# Side-chain swaps in a minibinder against a La-type RNA-binding domain

The surface to be covered is a patch of helices and loops where positively charged arginines lie among aromatic rings and small polar side chains. It belongs to an HTH La-type RNA-binding domain-containing protein from *Emiliania huxleyi*.

Target sequence: MAEAASDSSLAPPAELVSQLGFYFSDSNLRRDRFLIRLTGADGTGAVPIETLATFNRVAAHTQDVGVIVAALRQAPGLVVSDDEQSVRRVSPLP

Starting minibinder, 80 residues: PIPPEYRELERELGIDGDKPFGTERIRRAVRLSPRQRARVRRIMRRQRALNARLDAGEISEEEYDARYARIEAALERALQ

Predicted complex (target, then binder):
């Protein structure tokens, strides 16, 4: 029988999930010149997860790409590619 | 974490310190004279103007990339 689990290391930090969602948000993405170059003007282009791992606010949480992927999967409105190499917005910027 | 004086330069120069190139560029910019910083500000203004033209649909992504590369090269020279 499963023990009382206090191990939350499998869950990505909530602050990382929020940070990643913020990068792609309607209000931020259009103003983030670096990211918008990768996504294109409508915001739906794929961004390499390796690139996101280099951002200082992301690197402060983790350098483990698996944790970043898990966080991206929890961020609303984002789709991680099948090969787990990139992420994109589901919906275009308004 | 970015020191407070770096944040002032980040705003003045328009360089995003979250991105890896931005933090390193701010570190180099701290060592520049006021005249050299003014040159960086002008280069960054060119980049913002180019971004605005792309956002407005006035230039293609291919033309944007070519001009962006030239602005980036000028910035690298100005930060040396």
């Amino acid at each position: 029988m499963a023990e009382a689990a206090s191990d939350s290391s499998l869950a990505p930090p909530a602050e990382l999930v929020s940070q990643l969602g913020f990068y792609f948000s309607d209000s931020n993405l259009r103003r983030d010149r670096f990211l918008i170059r990768l996504t294109g003007a409508d915001g739906t282009g794929a961004v390499p997860i390796e690139t996101l791992a280099t951002f200082n606010r992301v690197a402060a949480h983790t350098q483990d790409v698996g944790v970043i992927v898990a966080a991206l999967r929890q961020a609303p409105g984002l789709v991680v590619s099948d090969d787990e190499q990139s992420v994109r917005r589901v919906s275009p910027l308004p | 974490p970015i020191p407070p004086e770096y944040r002032e330069l980040e705003r003045e120069l328009g360089i995003d310190g979250d991105k890896p190139f931005g933090t390193e560029r701010i570190r180099r910019a701290v060592r520049l004279s006021p005249r050299q910083r003014a040159r960086v500000r002008r280069i960054m203004r060119r980049q913002r103007a180019l971004n605005a033209r792309l956002d407005a649909g006035e230039i293609s992504e291919e033309e944007y990339d070519a001009r962006y590369a030239r602005i980036e090269a000028a910035l690298e020279r100005a930060l040396q």

All structures and outcomes here are computed, and none was measured experimentally. Each trial alters the parent, meaning the best design so far, and is compared with it. The first parent is the starting design, which the prediction cannot place reliably on the target.

## Trial 1: Asp18→Tyr + Lys19→Arg

Q: Binder loop residues Asp18 and Lys19 have no dependable contacts. What happens with a ring at 18 and a larger positive group at 19?

A: The variant comes out behind in the prediction and is dropped. Its placement is also uncertain, so contacts cannot explain why.

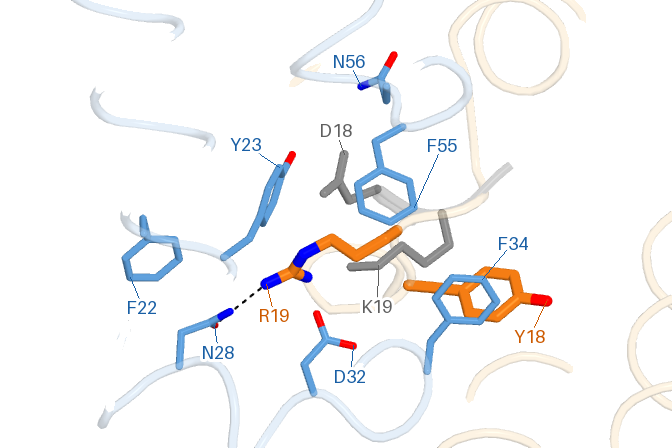
Asp18→Tyr + Lys19→Arg, with old side chains gray, new ones orange and target residues, including Tyr23, Phe34 and Phe55, blue. Each close-up shows one of several predicted models, with close polar atoms joined by dashes; the description keeps to bonds found in a majority of the models.

## Trial 2: Asp16→Glu + Asp18→Ser + Lys19→Gln

Q: In the same unplaced loop, how does lengthening Asp16 while neutralizing Asp18 and Lys19 fare?

A: Predicted binding is reduced, and the parent stays. No trustworthy interface emerges to suggest a cause.

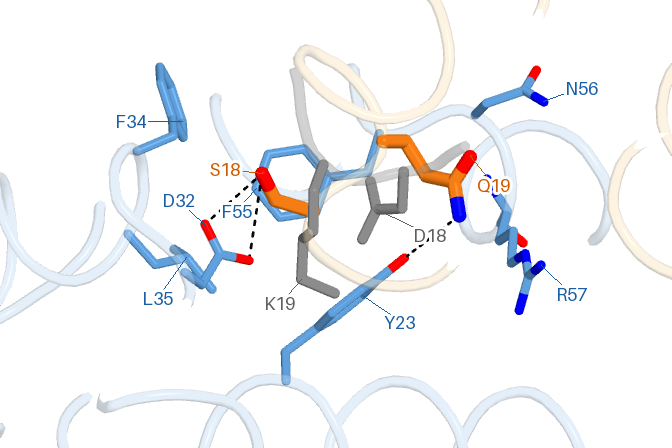
Asp18→Ser + Lys19→Gln near target Tyr23, Phe55 and Arg57, with the parent laid onto the new pose.

## Trial 3: Lys19→Asn + Ala69→Glu

Q: Neither Lys19 nor Ala69, in the binder's helix 4, has a known partner. What follows from removing a positive charge and adding a negative one?

A: Predicted binding is essentially unchanged. The docking remains unsettled, and neither swap is kept.

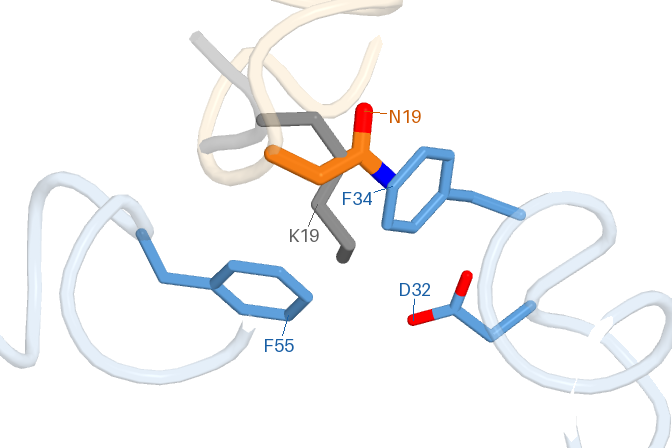
Lys19→Asn with target Asp32, Phe34 and Phe55.

## Trial 4: Asn51→Gln

Q: Asn51, in the binder's helix 3, has no assignable contacts. Does a longer amide matter?

A: A weaker binder is expected, so Asn51 remains. Without a reliable pose, the reason is unknown.

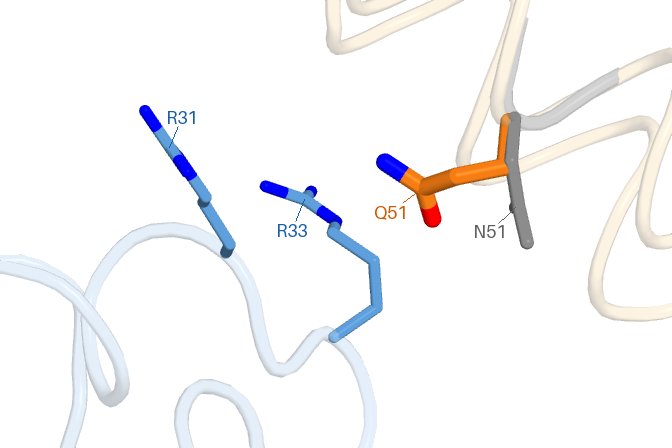
Asn51→Gln near target Arg31 and Arg33, with the parent superimposed on the new pose.

## Trial 5: Lys19→Gly

Q: What if binder Lys19, still without a clear partner, loses its side chain altogether?

A: This design falls behind in the prediction and is discarded. Glycine may loosen the loop, but the model is too uncertain to say.

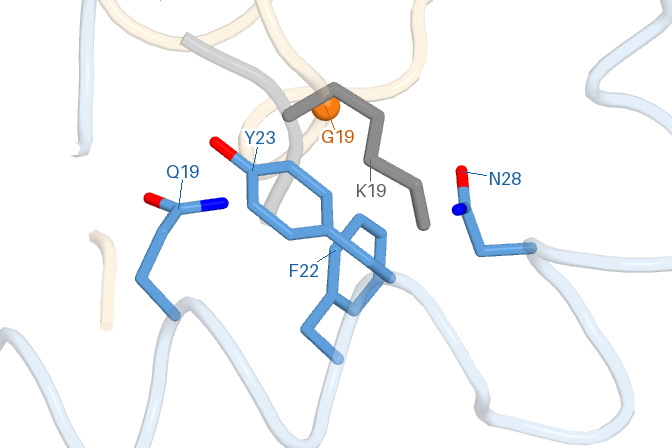
Lys19→Gly near target Phe22 and Tyr23, with the parent overlaid on the new pose.

## Trial 6: Gln36→Arg + Tyr64→His

Q: Binder Gln36 in helix 3 and Tyr64 in helix 4 have no established contacts. How do an added positive charge and a smaller ring perform?

A: Together they reduce predicted binding and are left out. The binder still has no definite position from which to read a cause.

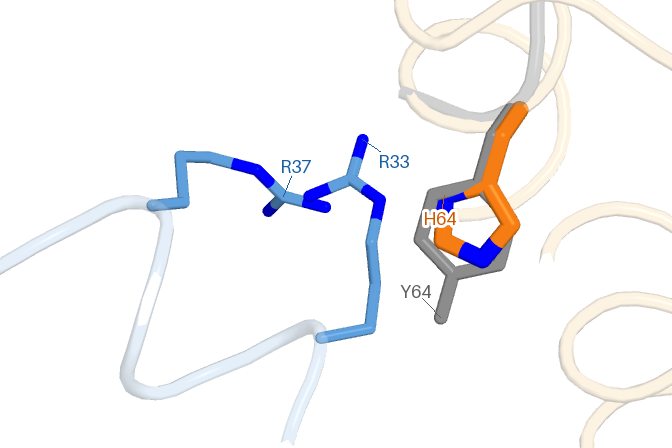
Tyr64→His near target Arg33 and Arg37, with the parent laid onto the new pose.

## Trial 7: Lys19→Asn + Phe21→Glu

Q: Binder Lys19 and nearby Phe21, in helix 2, lack defined partners. What do an amide and an acid do in their places?

A: The variant comes out far ahead in the prediction and becomes the parent. It now docks in a definite way: binder Asn19 rests against target Phe34 and Phe55, and Glu21 forms a salt bridge with target Arg37.

A more negative binder plausibly suits this arginine-rich surface. Asn19 brought no gain alongside Glu69 in trial 3, which points toward Glu21 or the pairing, though neither swap is tested alone.

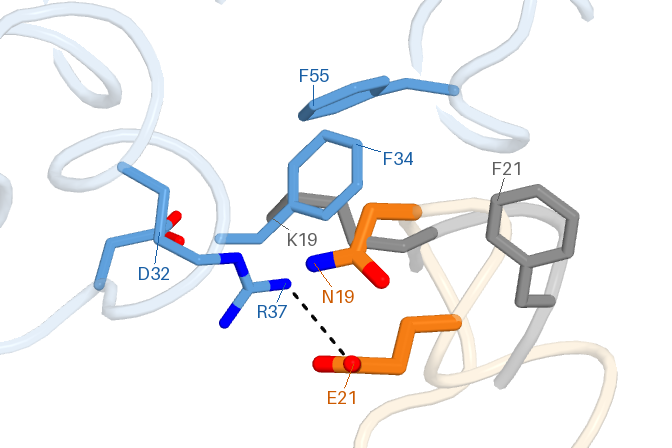
Lys19→Asn + Phe21→Glu with target Phe34, Arg37 and Phe55.

## Trial 8: Asp18→Glu

Q: Binder Asp18 now nestles against target Tyr23, Phe55 and Arg57. It makes a salt bridge with Arg57 and hydrogen bonds to Tyr23 and the backbone of target Asn56 and Arg57, while its own backbone bonds to Asn56. What does an extra methylene do?

A: Predicted binding drops sharply, and Asp18 stays. The variant loses its defined pose despite keeping the charge, suggesting that the carboxylate must sit at aspartate's shorter reach.

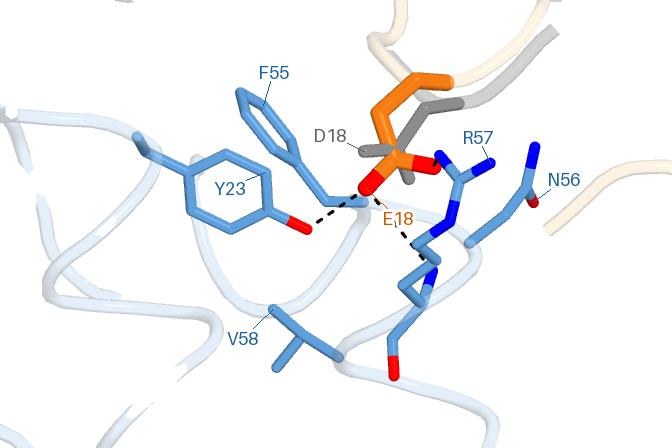
Asp18→Glu with target Tyr23, Asn56 and Arg57.

## Trial 9: Asp18→Gln

Q: How does a neutral amide fare in binder Asp18's place among target Tyr23, Phe55, Asn56 and Arg57?

A: It is expected to give a far weaker binder and is rejected. The docking again becomes uncertain. Glutamine shares glutamate's extra length and lacks the charge, so it probably fits the polar network poorly.

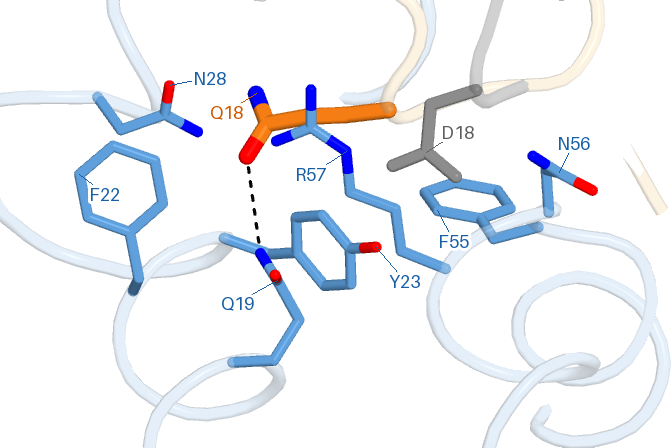
Asp18→Gln with target Tyr23, Phe55 and Arg57.

## Trial 10: Pro20→Glu + Glu21→Met + Asn51→Asp

Q: In the binder's helix 2, Pro20 lies against target Phe34 and Phe55, and Glu21 pairs with target Arg37. Binder Asn51 touches target Arg31. What comes of changing all three?

A: The prediction puts this variant behind, so the parent stands. Glu20 and Met21 both touch Phe34, and Asp51 still meets Arg31. Position 20 loses Phe55 and position 21 its salt bridge. Either loss could be responsible, but the swaps cannot be separated.

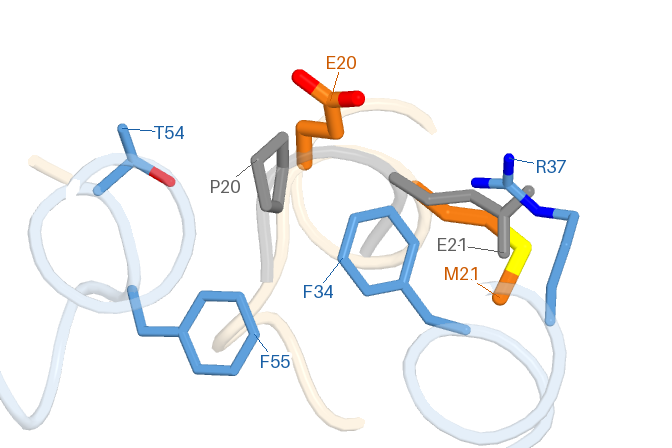
Pro20→Glu + Glu21→Met with target Phe34, Arg37 and Phe55.

## Trial 11: Glu61→Asp

Q: Glu61, in the binder's helix 4, forms a salt bridge with target Arg30. What is the effect of shortening it?

A: Predicted binding is improved, and the swap is carried forward. Asp61 keeps the bridge, and binder Leu54 now also leans on Arg30. The shorter acid may hold that arginine closer to the binder.

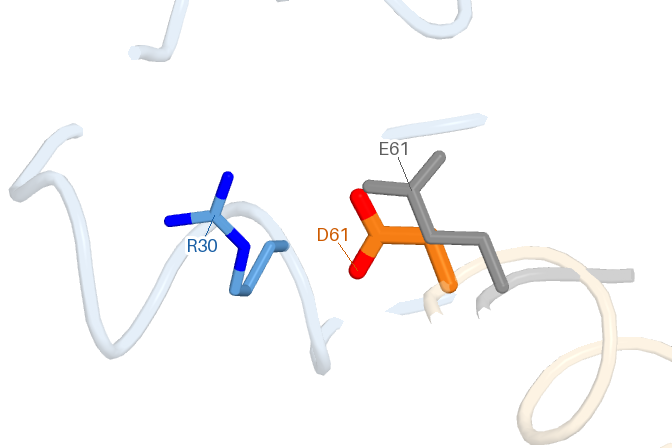
Glu61→Asp with target Arg30.

## Trial 12: Asp65→Gly

Q: A turn along the same helix, binder Asp65 forms a salt bridge with target Arg33. What happens without its side chain?

A: A stronger binder is expected, and Gly65 joins the parent. It only grazes Arg33. The contacts do not explain this gain, especially as glycine usually destabilizes helices.

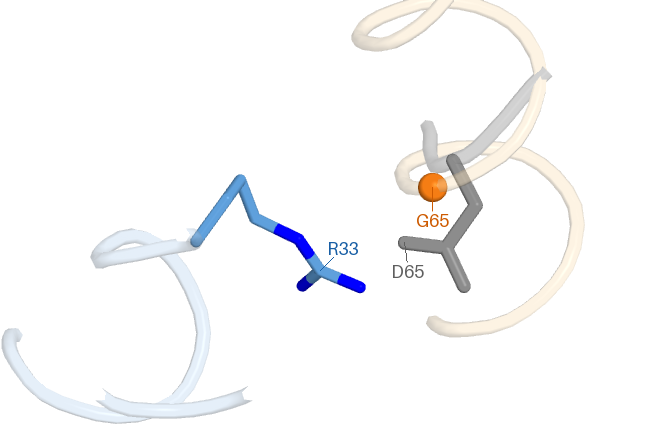
Asp65→Gly with target Arg33.

## Trial 13: Gly17→Ile + Asp18→Val + Tyr64→Trp

Q: The backbone of binder Gly17 hydrogen-bonds to target Asn56, Asp18 holds its polar network, and Tyr64 lies against target Arg31 and Arg33. How do more hydrophobic replacements do?

A: They come out far behind in the prediction, and none is kept. The binder can no longer be placed reliably. Losing Asp18 is a likely cause given trials 8 and 9, though the other swaps may contribute.

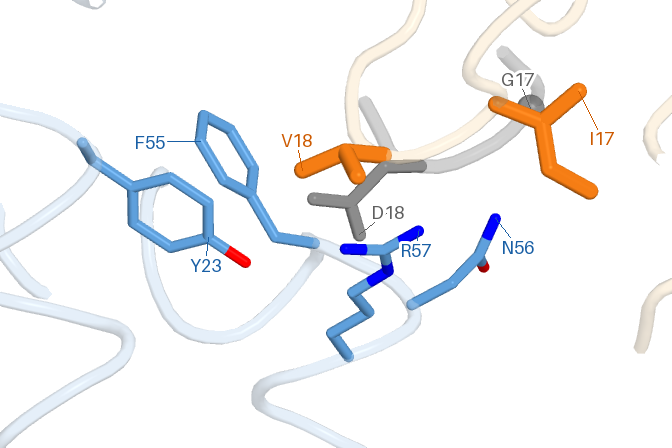
Gly17→Ile + Asp18→Val with target Tyr23, Asn56 and Arg57.

## Trial 14: Gly17→Ser + Thr23→Gln + Gln47→Val

Q: Binder Gly17 in the loop and Thr23 in helix 2 both hydrogen-bond to target Asn56, while Gln47 in helix 3 has no consistent target contact. What does this combination yield?

A: It improves predicted binding, and all three swaps pass into the parent. Ser17 retains the backbone bond. Gln23 rests on Asn56 and hydrogen-bonds to the backbone of target Thr54, while Val47 finds no lasting partner.

Binder Asp18 gives up a backbone hydrogen bond to Asn56, although their backbone-to-backbone bond persists. Glutamine's longer reach may help, but no swap can be credited alone.

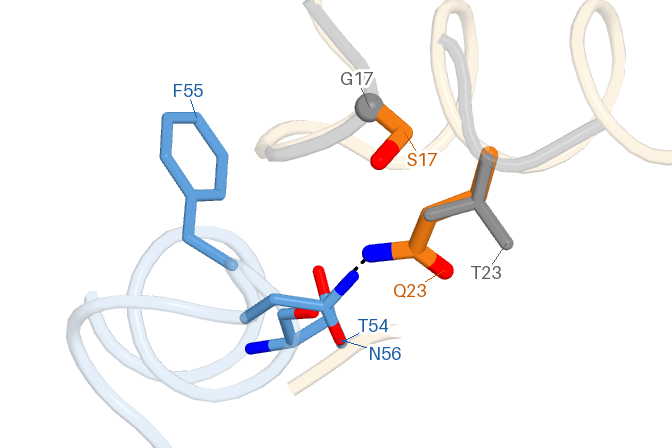
Gly17→Ser + Thr23→Gln with target Thr54, Phe55 and Asn56.

## Trial 15: Asp61→Thr

Q: Binder Asp61 pairs with target Arg30. What if it becomes a neutral, branched alcohol?

A: The result is expected to be a weaker binder, so Asp61 is retained. Thr61 scarcely reaches Arg30, which forms a salt bridge with binder Asp55 instead. That substitute apparently does not make up for the lost acid.

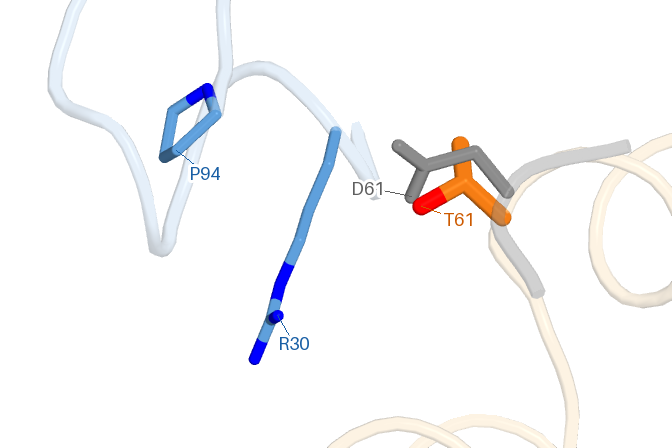
Asp61→Thr with target Arg30 and Pro94.

## Trial 16: Asn51→Ala

Q: Binder Asn51 sits against target Arg31. What does trimming it to a methyl group do?

A: The two designs finish about level in the prediction, and the parent stays. Ala51 hardly brushes Arg31, while binder Tyr64 gains a hydrogen bond to that arginine's backbone. The changes may offset each other, or the amide may contribute little.

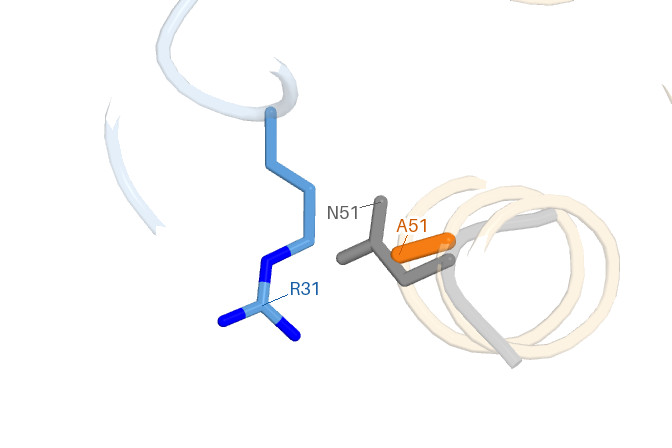
Asn51→Ala with target Arg31.

## Lys19→Asn + Phe21→Glu + Glu61→Asp + Asp65→Gly + Gly17→Ser + Thr23→Gln + Gln47→Val

The best design overall is that of trial 14, which also carries the swaps from trials 7, 11 and 12. It has a well-defined modelled interface and is expected to be a far stronger binder than the start.

Final sequence: PIPPEYRELERELGIDSDNPEGQERIRRAVRLSPRQRARVRRIMRRVRALNARLDAGEISDEEYGARYARIEAALERALQ

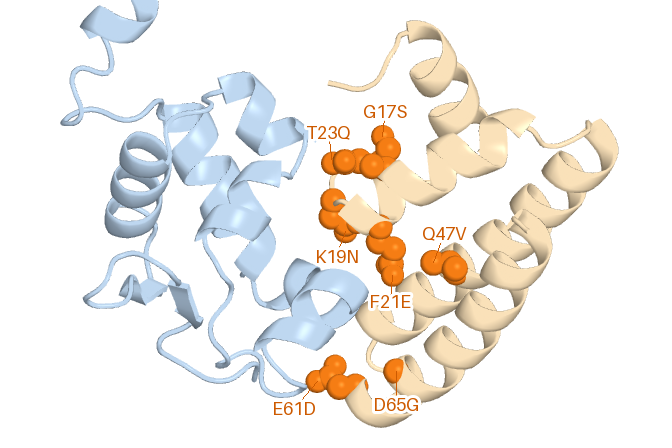
The whole final complex, with the target pale blue, the binder pale orange and side chains that differ from the start as orange spheres.

## What this target wants from a binder

The predictions most clearly favor aspartate at binder position 18, fitted against target Tyr23, Phe55, Asn56 and Arg57. Beside it, the favored design lays compact, uncharged Asn19 and Pro20 over target Phe34 and Phe55, and extends Gln23 to the backbone of target Thr54.

Around that core, the predictions favor acids facing the target's arginines: binder Asp16 with Arg57, Glu21 and Glu72 with Arg37, Asp55 with Arg31, and Asp61 with Arg30. At 61, aspartate does better than glutamate or threonine. Binder Leu54, Tyr64 and Tyr68 supply broad surfaces for target Arg30, Arg31 and Arg33 to lie on, although most of these contacts are not tested individually.

The predictions argue against lengthening or replacing Asp18, neutralizing Asp61 and, less certainly, disturbing Pro20 and Glu21. They do not reward every salt bridge, however: at position 65, they prefer glycine to an acid paired with target Arg33.